Mutating a minibinder against Nostoc uracil phosphoribosyltransferase

Target, uracil phosphoribosyltransferase from Nostoc sp.: MTVQLRVYVPPHPLIKHWLAVARDAATPSVLFRSAITELGRWLTYEAAREWLPTEETTVQTPLEICPATVINPQVPVAVVPILRAGLGLLEGAQTVLPLASIYHLGLVRNEETLEASCYLNKLPEKFDPQTRVLITDPMLATGGSIMKAMSELTERGVDPSLVRIVSVVAAPPALQKLNAAYSGLIVYTATIDETVNDQGFIVPGLGDAGDRIFGT

Starting binder, 77 residues: LPADVQIVRLPSRIDDGGVDVDITVTMTFVLKGDGPDIDITVSSSADSFSDKSQDEIARLLVEALRQYRRWAPRARQ

This is the structural model for those sequences.
């Protein structure tokens, strides 16, 4: 069998800059949160390019009627932040997708079974099959949270080919779990780091994104 | 003109529950344009990915990234 995962690591100087701010341990929480917001904005912009559906129409300018391309309003768009850290990316993503519905997902891992479960699940019972879903999660390390999120979405009728994942740092174990289960899935990240340590942290990474965003 | 694509292809064979499983990880790094577009293609002789296969694939992905990063600084200069 053959599976394929596409990972976009946009080399944009704004993405590189805000990644460097986020990595720097000396960055205070207020600036760290700003960096994650900016990363959410520009990574979402990159993800939207081939993902948002358009339609052809006409518009009336002050001078004449001309052809126009618009976002198709009949196709739902949703953003699913994985709490807490995904909220930091959501802030920027909303500036790109101001009309998207937002469905919060809070996940916890059972230490004995290693299974993830939802302590907060705001997902609707069912999605329109054409819904575009953007998942925001700054850290794709072992993949448990993102895999649970994908399972919850697919159980509700989301087409994985219409999902885009926006992250700041991704690691190979999480990427392979996604690849194995959802061939053709597309990930946008600021970087790929090589190591997940024995405690499940990405190295060099950027520390605990949730704590650094919220000052805890 | 120099090639704007780097391909790292890593074959492996593992014993998975008494069955030989052939795995190939191919990472394609696209350097032209707005940066590396990374395609991760995994082929397996099995019909599914066991935990053992996924662990080996993750290891091969790390190796492929390390090979690319050793090459990329020289290639860009």
């Amino acid at each position: 069998m053959t599976v394929q995962l596409r990972v976009y690591v946009p080399p944009h100087p704004l993405i590189k800059h805000w990644l460097a701010v986020a990595r720097d341990a000396a960055t205070p929480s207020v600036l760290f949160r700003s960096a994650i917001t900016e990363l959410g904005r520009w990574l979402t912009y990159e993800a939207a390019r081939e993902w948002l559906p358009t339609e052809e129409t006409t518009v009336q300018t002050p001078l004449e009627i001309c052809p126009a391309t618009v976002i198709n309003p009949q196709v739902p768009v949703a953003v699913v932040p994985i709490l807490r850290a995904g909220l930091g990316l959501l802030e920027g993503a909303q500036t790109v997708l101001p009309l998207a519905s937002i469905y919060h997902l809070g996940l916890v891992r059972n230490e004995e079974t290693l299974e993830a479960s939802c302590y907060l699940n705001k997902l609707p019972e069912k999605f329109d099959p054409q819904t575009r879903v953007l998942i925001t999660d700054p850290m794709l390390a072992t993949g448990g949270s993102i895999m649970k999120a994908m399972s919850e979405l697919t159980e509700r009728g989301v087409d994985p080919s219409l999902v885009r994942i926006v992250s700041v740092v991704a690691a190979p174990p999480a990427l392979q779990k996604l690849n194995a289960a959802y061939s053709g899935l597309i990930v946008y990240t600021a970087t790929i780091d090589e190591t997940v340590n024995d405690q499940g942290f990405i190295v060099p990474g950027l520390g605990d994104a949730g704590d650094r965003i919220f000052g805890t | 003109l120099p090639a704007d694509v780097q391909i790292v292809r890593l074959p492996s064979r593992i014993d998975d529950g008494g069955v030989d499983v052939d795995i190939t990880v191919t990472m394609t790094f696209v350097l032209k344009g707005d940066g590396p577009d990374i395609d991760i293609t995994v082929s397996s002789s099995a019909d599914s990915f066991s935990d053992k296969s996924q662990d080996e694939i993750a290891r091969l992905l790390v190796e492929a990234l390390r090979q690319y990063r050793r090459w990329a600084p020289r290639a860009r200069q």

The site combined the target's N-terminal strand, M1 to V9, with a neighbouring surface formed by the helix spanning P172 to A180 and the loop residues I192 and E194. The binder's third strand paired with the target strand through backbone hydrogen bonds, while its first helix lay against the target's helix and loop. Binder F49 rested between these regions, on target M1, V3 and A180. All structures and binding outcomes here were predicted by computer, and none was measured.

Step 1 combined D to N at position 39 with T to I at position 41, both in the third strand, and predicted binding was much weaker. Binder D39 had formed a salt bridge with target R6, while T41 had only grazed target T2, V3 and Q4. The mutant could not be placed reliably, and this step alone could not assign the loss to either mutation.

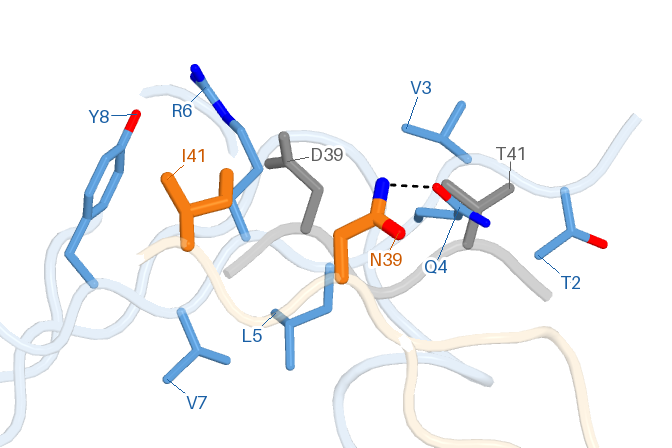
D to N at position 39 and T to I at position 41 beside target T2 to Y8, with old side chains gray, new ones orange and target residues blue. Each close-up shows one of several predicted models, with close polar atoms joined by dashes; the text follows the consensus of the predictions, so the two can differ.

Step 2 changed L to M at position 61, in the first helix of the starting design, and gave a far poorer predicted binder. Binder L61 had rested against target P172. Methionine is also hydrophobic, though longer and more flexible, and with no dependable model of the complex the reason for so large a loss remained unclear.

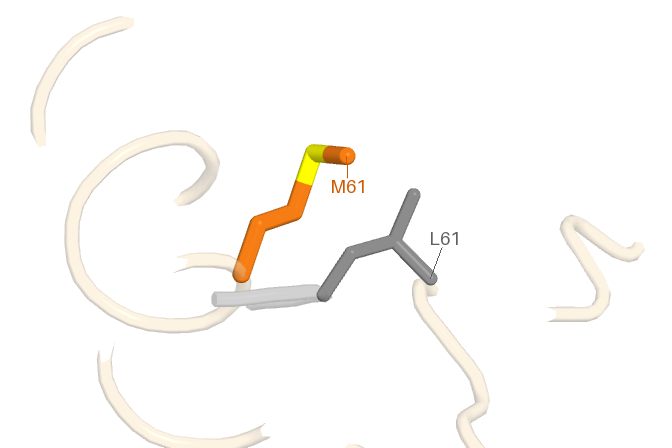
L to M at position 61, with the old binder overlaid on the new pose.

Step 3 made D to N at position 39 alone, which was predicted to destabilize the complex severely. No trustworthy binding arrangement emerged. Asparagine has about the shape of aspartate without its charge, so the starting design probably depended on the salt bridge to target R6. This mutation was enough to account for step 1.

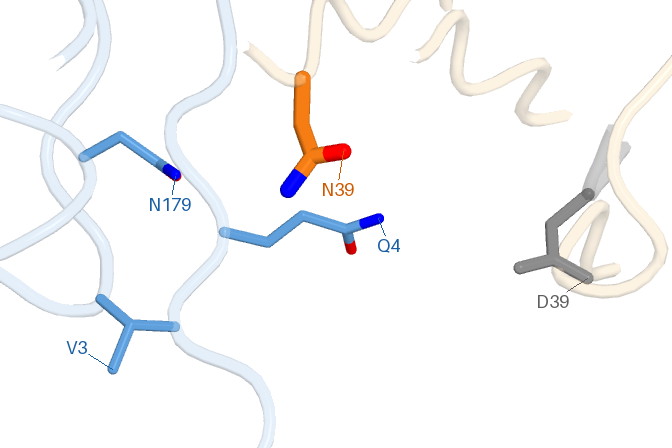
D to N at position 39 with target V3, Q4 and N179, the old binder overlaid on the new pose.

Step 4 paired V to M at position 62 with R to Y at position 69, both in the first helix. The modelled interface deteriorated sharply, leaving the start as the best design so far. Binder V62 had touched target P172 and E194, and binder R69 had made a salt bridge to E194 and a hydrogen bond to the target backbone at I192. Losing that charge pair was a plausible cause, but the mutant's position was uncertain and the mutations were not separated.

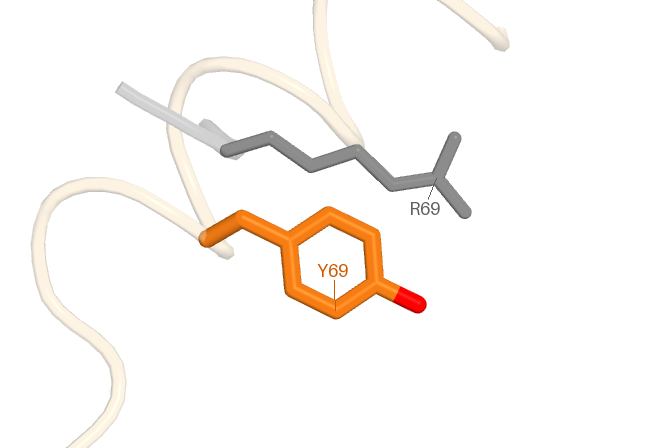
R to Y at position 69, with the old binder superimposed on the new pose.

Step 5 changed Q to N at position 54, in the first helix. Predicted binding was much stronger, and this became the best design so far. Binder Q54 had only skimmed target Q176, K177 and A180, whereas N54 lay against Q176 and hydrogen-bonded to it. The side chain, shorter by one methylene, seemed to hold its amide at a better distance from this partner, with less flexibility to lose on binding.

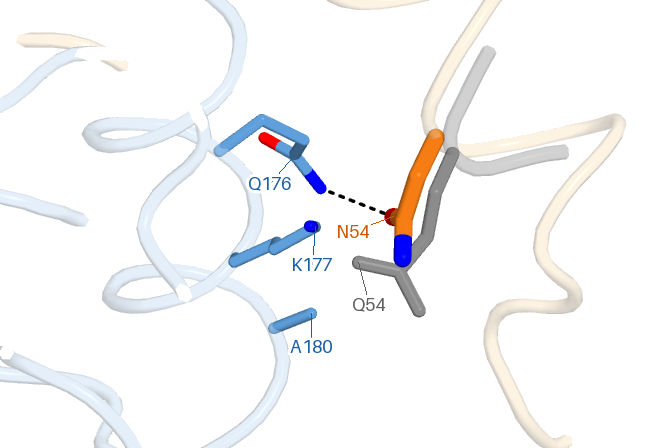
Q to N at position 54 beside target Q176, K177 and A180.

Step 6 added I to A at position 57, on the same helix, and left predicted binding about the same, so it was not kept. Alanine touched target Q176 as isoleucine had, suggesting that bulk mattered little here. Along the strand, binder P36 shifted from target R6 and Y8 to V9 and P11, and binder D37 exchanged a backbone hydrogen bond with target V7 for a salt bridge with R6.

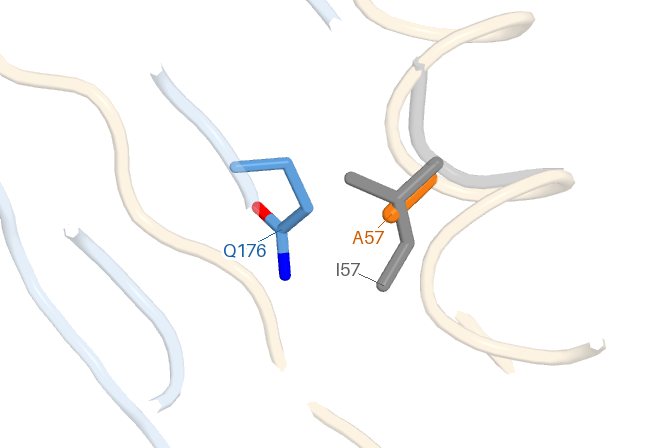
I to A at position 57 beside target Q176.

Step 7 altered both ends of the third strand, with P to V at position 36 and S to D at position 43. The modelled interface improved, and both mutations were carried forward. Binder P36 had leaned on target R6 and Y8; V36 instead met target V9 and formed a backbone hydrogen bond with it. Valine suits strands and has the backbone NH that proline lacks. Binder S43 had by then only brushed target M1 and T2, while D43 sat against T2 and hydrogen-bonded to it.

Nearby, binder K32 reached target P11 and binder D34 reached target K16. Binder D37 gave up its contacts with target V7 and V9 and gained a salt bridge to R6. Either mutation, or both, could have supplied the benefit.

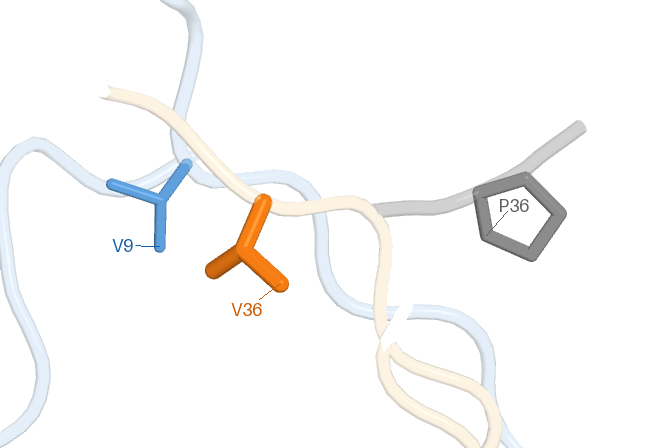
P to V at position 36 beside target V9, with the old binder overlaid on the new pose.

Step 8, I to Y at position 38 in the third strand, produced a much poorer predicted binder and was dropped. Binder I38 had paired its backbone with target V7 and packed against that residue. The tyrosine variant had no reliable placement; perhaps its large ring and hydroxyl could not fit where the aliphatic side chain had sat.

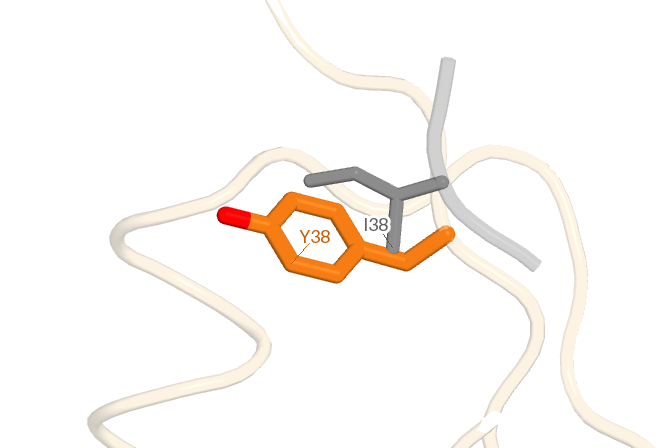
I to Y at position 38, with the old binder superimposed on the new pose.

Step 9 returned to L to M at position 61, now alongside V36, D43 and N54. It was predicted to stabilize the complex slightly and gave the new best design so far. Binder M61 kept the contact with target P172 and extended to L175, and the backbone of binder I40 gained a hydrogen bond to target N179. The added hydrophobic reach may explain the small gain. The contrast with step 2 suggested that methionine helped only once the surrounding interface was better secured.

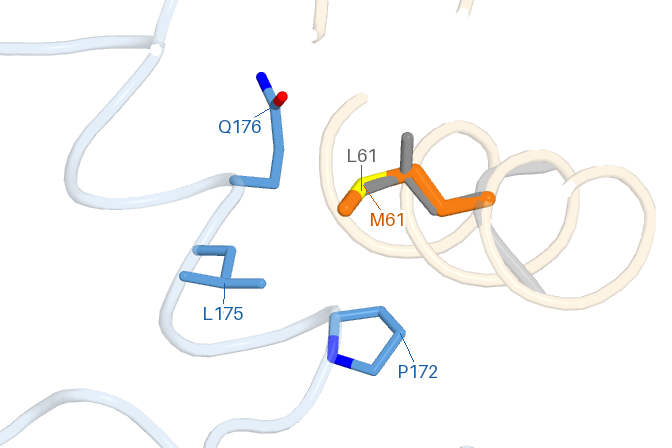
L to M at position 61 beside target P172, L175 and Q176.

Step 10 changed I to E at position 40, midway along the third strand. Predicted binding was far weaker, and isoleucine stayed. The backbone of binder I40 had hydrogen-bonded to target L5 and N179. Glutamate could in principle do the same, yet no credible complex was obtained. A charge close to the hydrophobic target L5, or a lower preference for strands, may have disrupted the pairing.

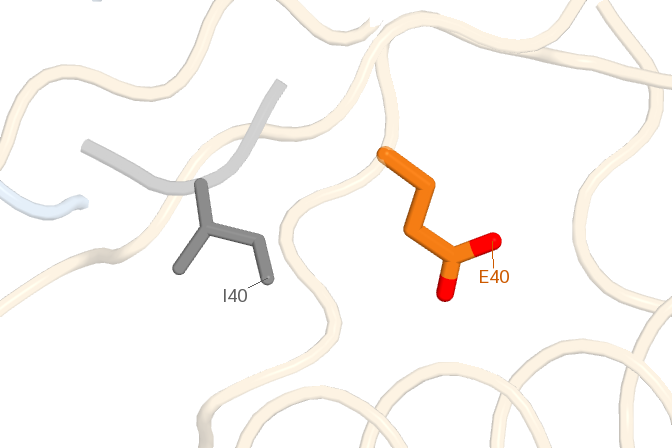
I to E at position 40, with the old binder overlaid on the new pose.

Step 11 tried V to W at position 36, and the modelled interface deteriorated greatly, so valine was retained. Binder W36 preserved the backbone bond and packing with target V9 and also touched P11. However, binder K32 left target Y8 and P11 and approached the like-charged R6, while binder D34 traded target K16 for new contacts with H12. The bulky ring may have displaced its neighbours at a cost that its own added contact did not repay.

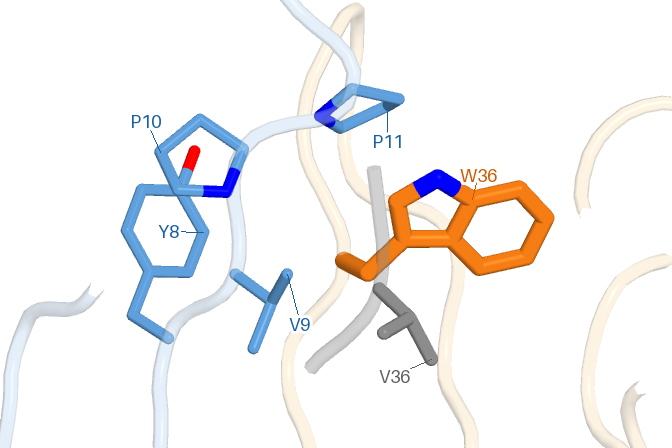
V to W at position 36 beside target Y8, V9, P10 and P11.

Step 12 tried V to N at position 36. This too was predicted to destabilize the complex severely and was discarded. Where valine had paired with target V9, the asparagine variant could not be positioned with confidence. Asparagine is similar in size but polar and less suited to strands. Together with step 11, this pointed to a preference for a compact hydrophobic residue.

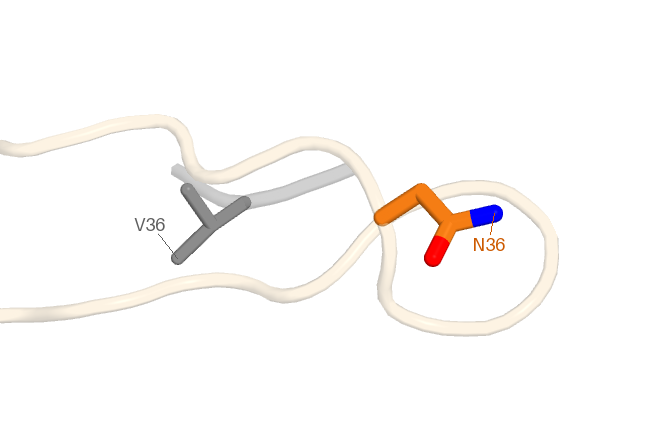
V to N at position 36, with the old binder superimposed on the new pose.

Step 13 made T to I at position 41 on its own. Predicted binding was essentially unchanged, and the mutation was not adopted. Threonine had scarcely reached target T2, V3 and Q4, whereas isoleucine packed against Q4. Binder I40 gained packing with target L5 but lost its bond to N179. The tolerance was consistent with position 39 having caused the loss in step 1, although the background differed.

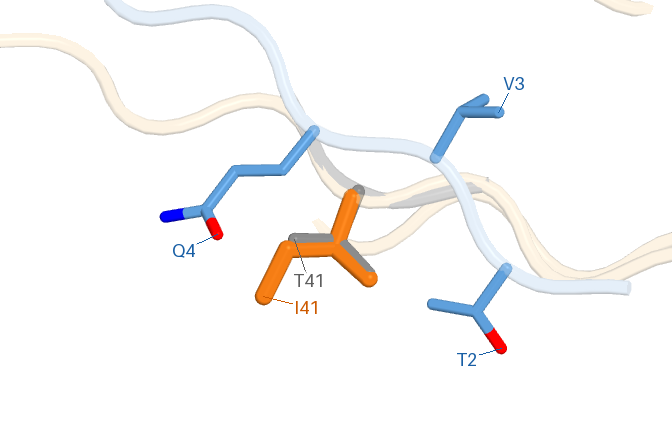
T to I at position 41 beside target T2, V3 and Q4.

Step 14 changed K to Y at position 32, in the second strand, and gave a comparable predicted binder, so lysine remained. Tyrosine kept lysine's contacts with target Y8 and P11 and added P10. Binder D34 also touched target P11, and binder D37 and D39 gained packing and a salt bridge, respectively, with target R6. Aromatic rings often sit well against prolines, and the contacts did not explain the lack of benefit.

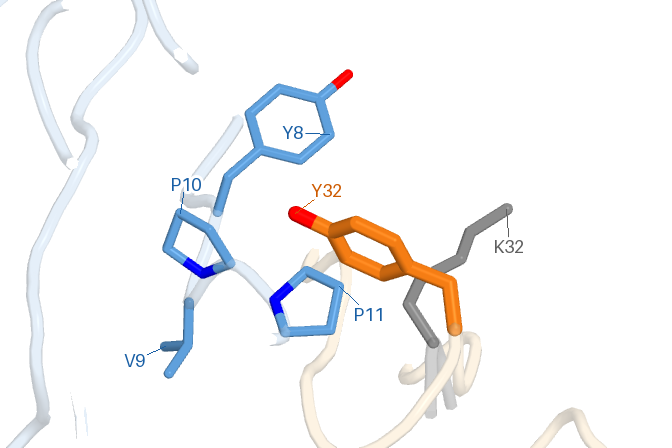
K to Y at position 32 beside target Y8, V9, P10 and P11.

With step 15, V to L at position 42 in the third strand, the modelled interface held about level, and the best design so far stood. Leucine retained the backbone bond to target V3 and added packing with V3 and A180. Binder I40 and M61 gained contacts with target L5 and Q176, but binder I40, F49 and A58 lost theirs with target N179, V3 and P173, respectively. The larger side chain appeared mainly to redistribute the packing.

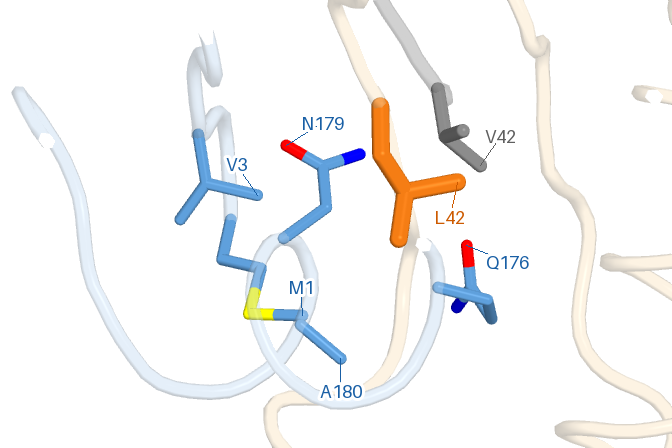
V to L at position 42 beside target M1, V3, Q176, N179 and A180.

Step 16 changed D to T at position 43, made predicted binding much weaker and was rejected. Binder D43 had touched and hydrogen-bonded to target T2; with threonine, the binding geometry was unresolved. A carboxylate may be the better partner for the target's hydroxyl. Since uncharged serine had served in earlier designs, threonine's branching or the changed background may also have mattered.

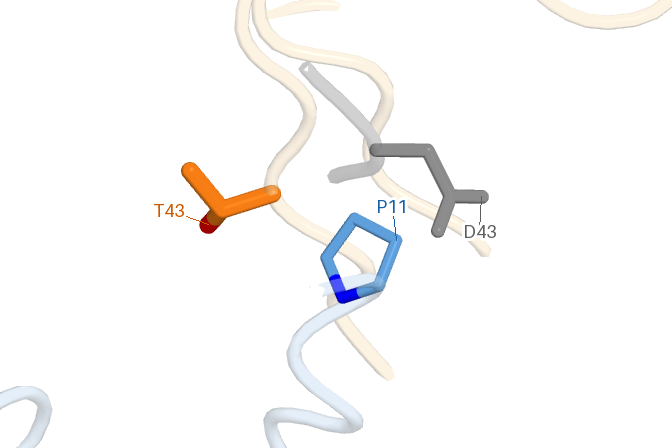
D to T at position 43 with target P11, the old binder overlaid on the new pose.

Step 17, D to L at position 37 in the third strand, was predicted neither to stabilize nor to destabilize the complex appreciably, and was not kept. Leucine lost the salt bridge to target R6 but packed against R6 and Y8. Binder D39 left target Q4 and took over the salt bridge, which probably cushioned the change. Binder A46 also gained a backbone bond to target M1, and binder I40 exchanged its bond to target N179 for packing with L5.

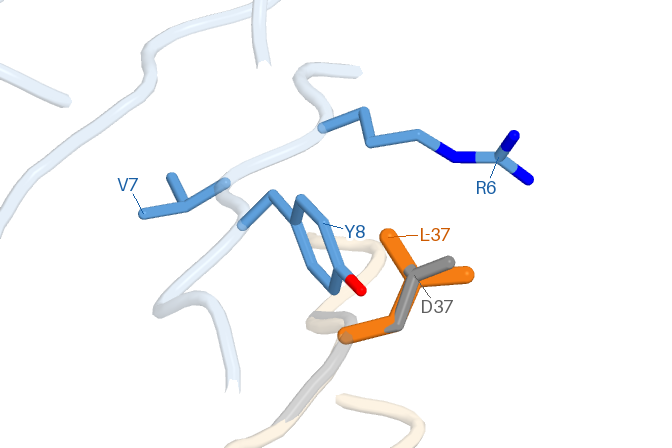
D to L at position 37 beside target R6, V7 and Y8.

The best design overall came from step 9. It carried V36, D43, N54 and M61, had a confidently modelled interface and was a far better predicted binder than the start.

Final binder: LPADVQIVRLPSRIDDGGVDVDITVTMTFVLKGDGVDIDITVDSSADSFSDKSNDEIARLMVEALRQYRRWAPRARQ

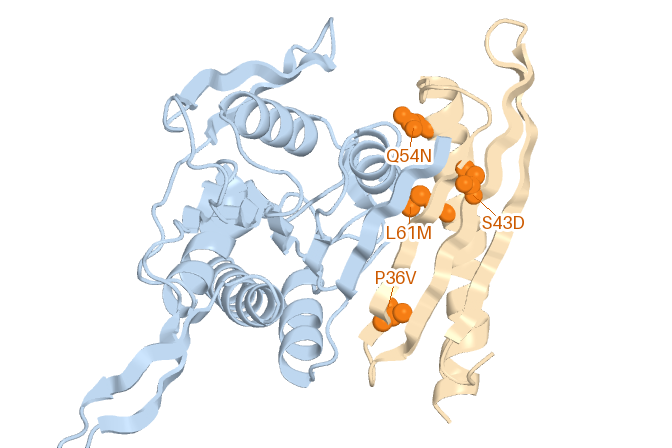
The whole final complex, with the target pale blue, the binder pale orange and side chains that differ from the start as orange spheres.

The predictions favored a binder strand paired with target M1 to V9 through the backbones of positions 36, 38, 40, 42 and 44. They preferred compact hydrophobic side chains at 36, 38 and 40, and aspartate at 43 facing target T2. An acidic partner for target R6 appeared useful, supplied from either 37 or 39. On the binder helix, the clearest gain came from a short amide at 54 facing target Q176. Methionine at 61 added a little against target P172 and L175, but only in the improved background. Binder R66 and R69 remained paired with target E194, though neither was tested alone.

The predictions disfavored tryptophan or asparagine at 36, tyrosine at 38, glutamate at 40 and threonine at 43. In the starting design they also disfavored removing the charge at 39, or combining methionine at 62 with tyrosine at 69. Binder positions 32, 37, 41, 42 and 57 tolerated the substitutions tried, but extra packing there brought no clear predicted gain.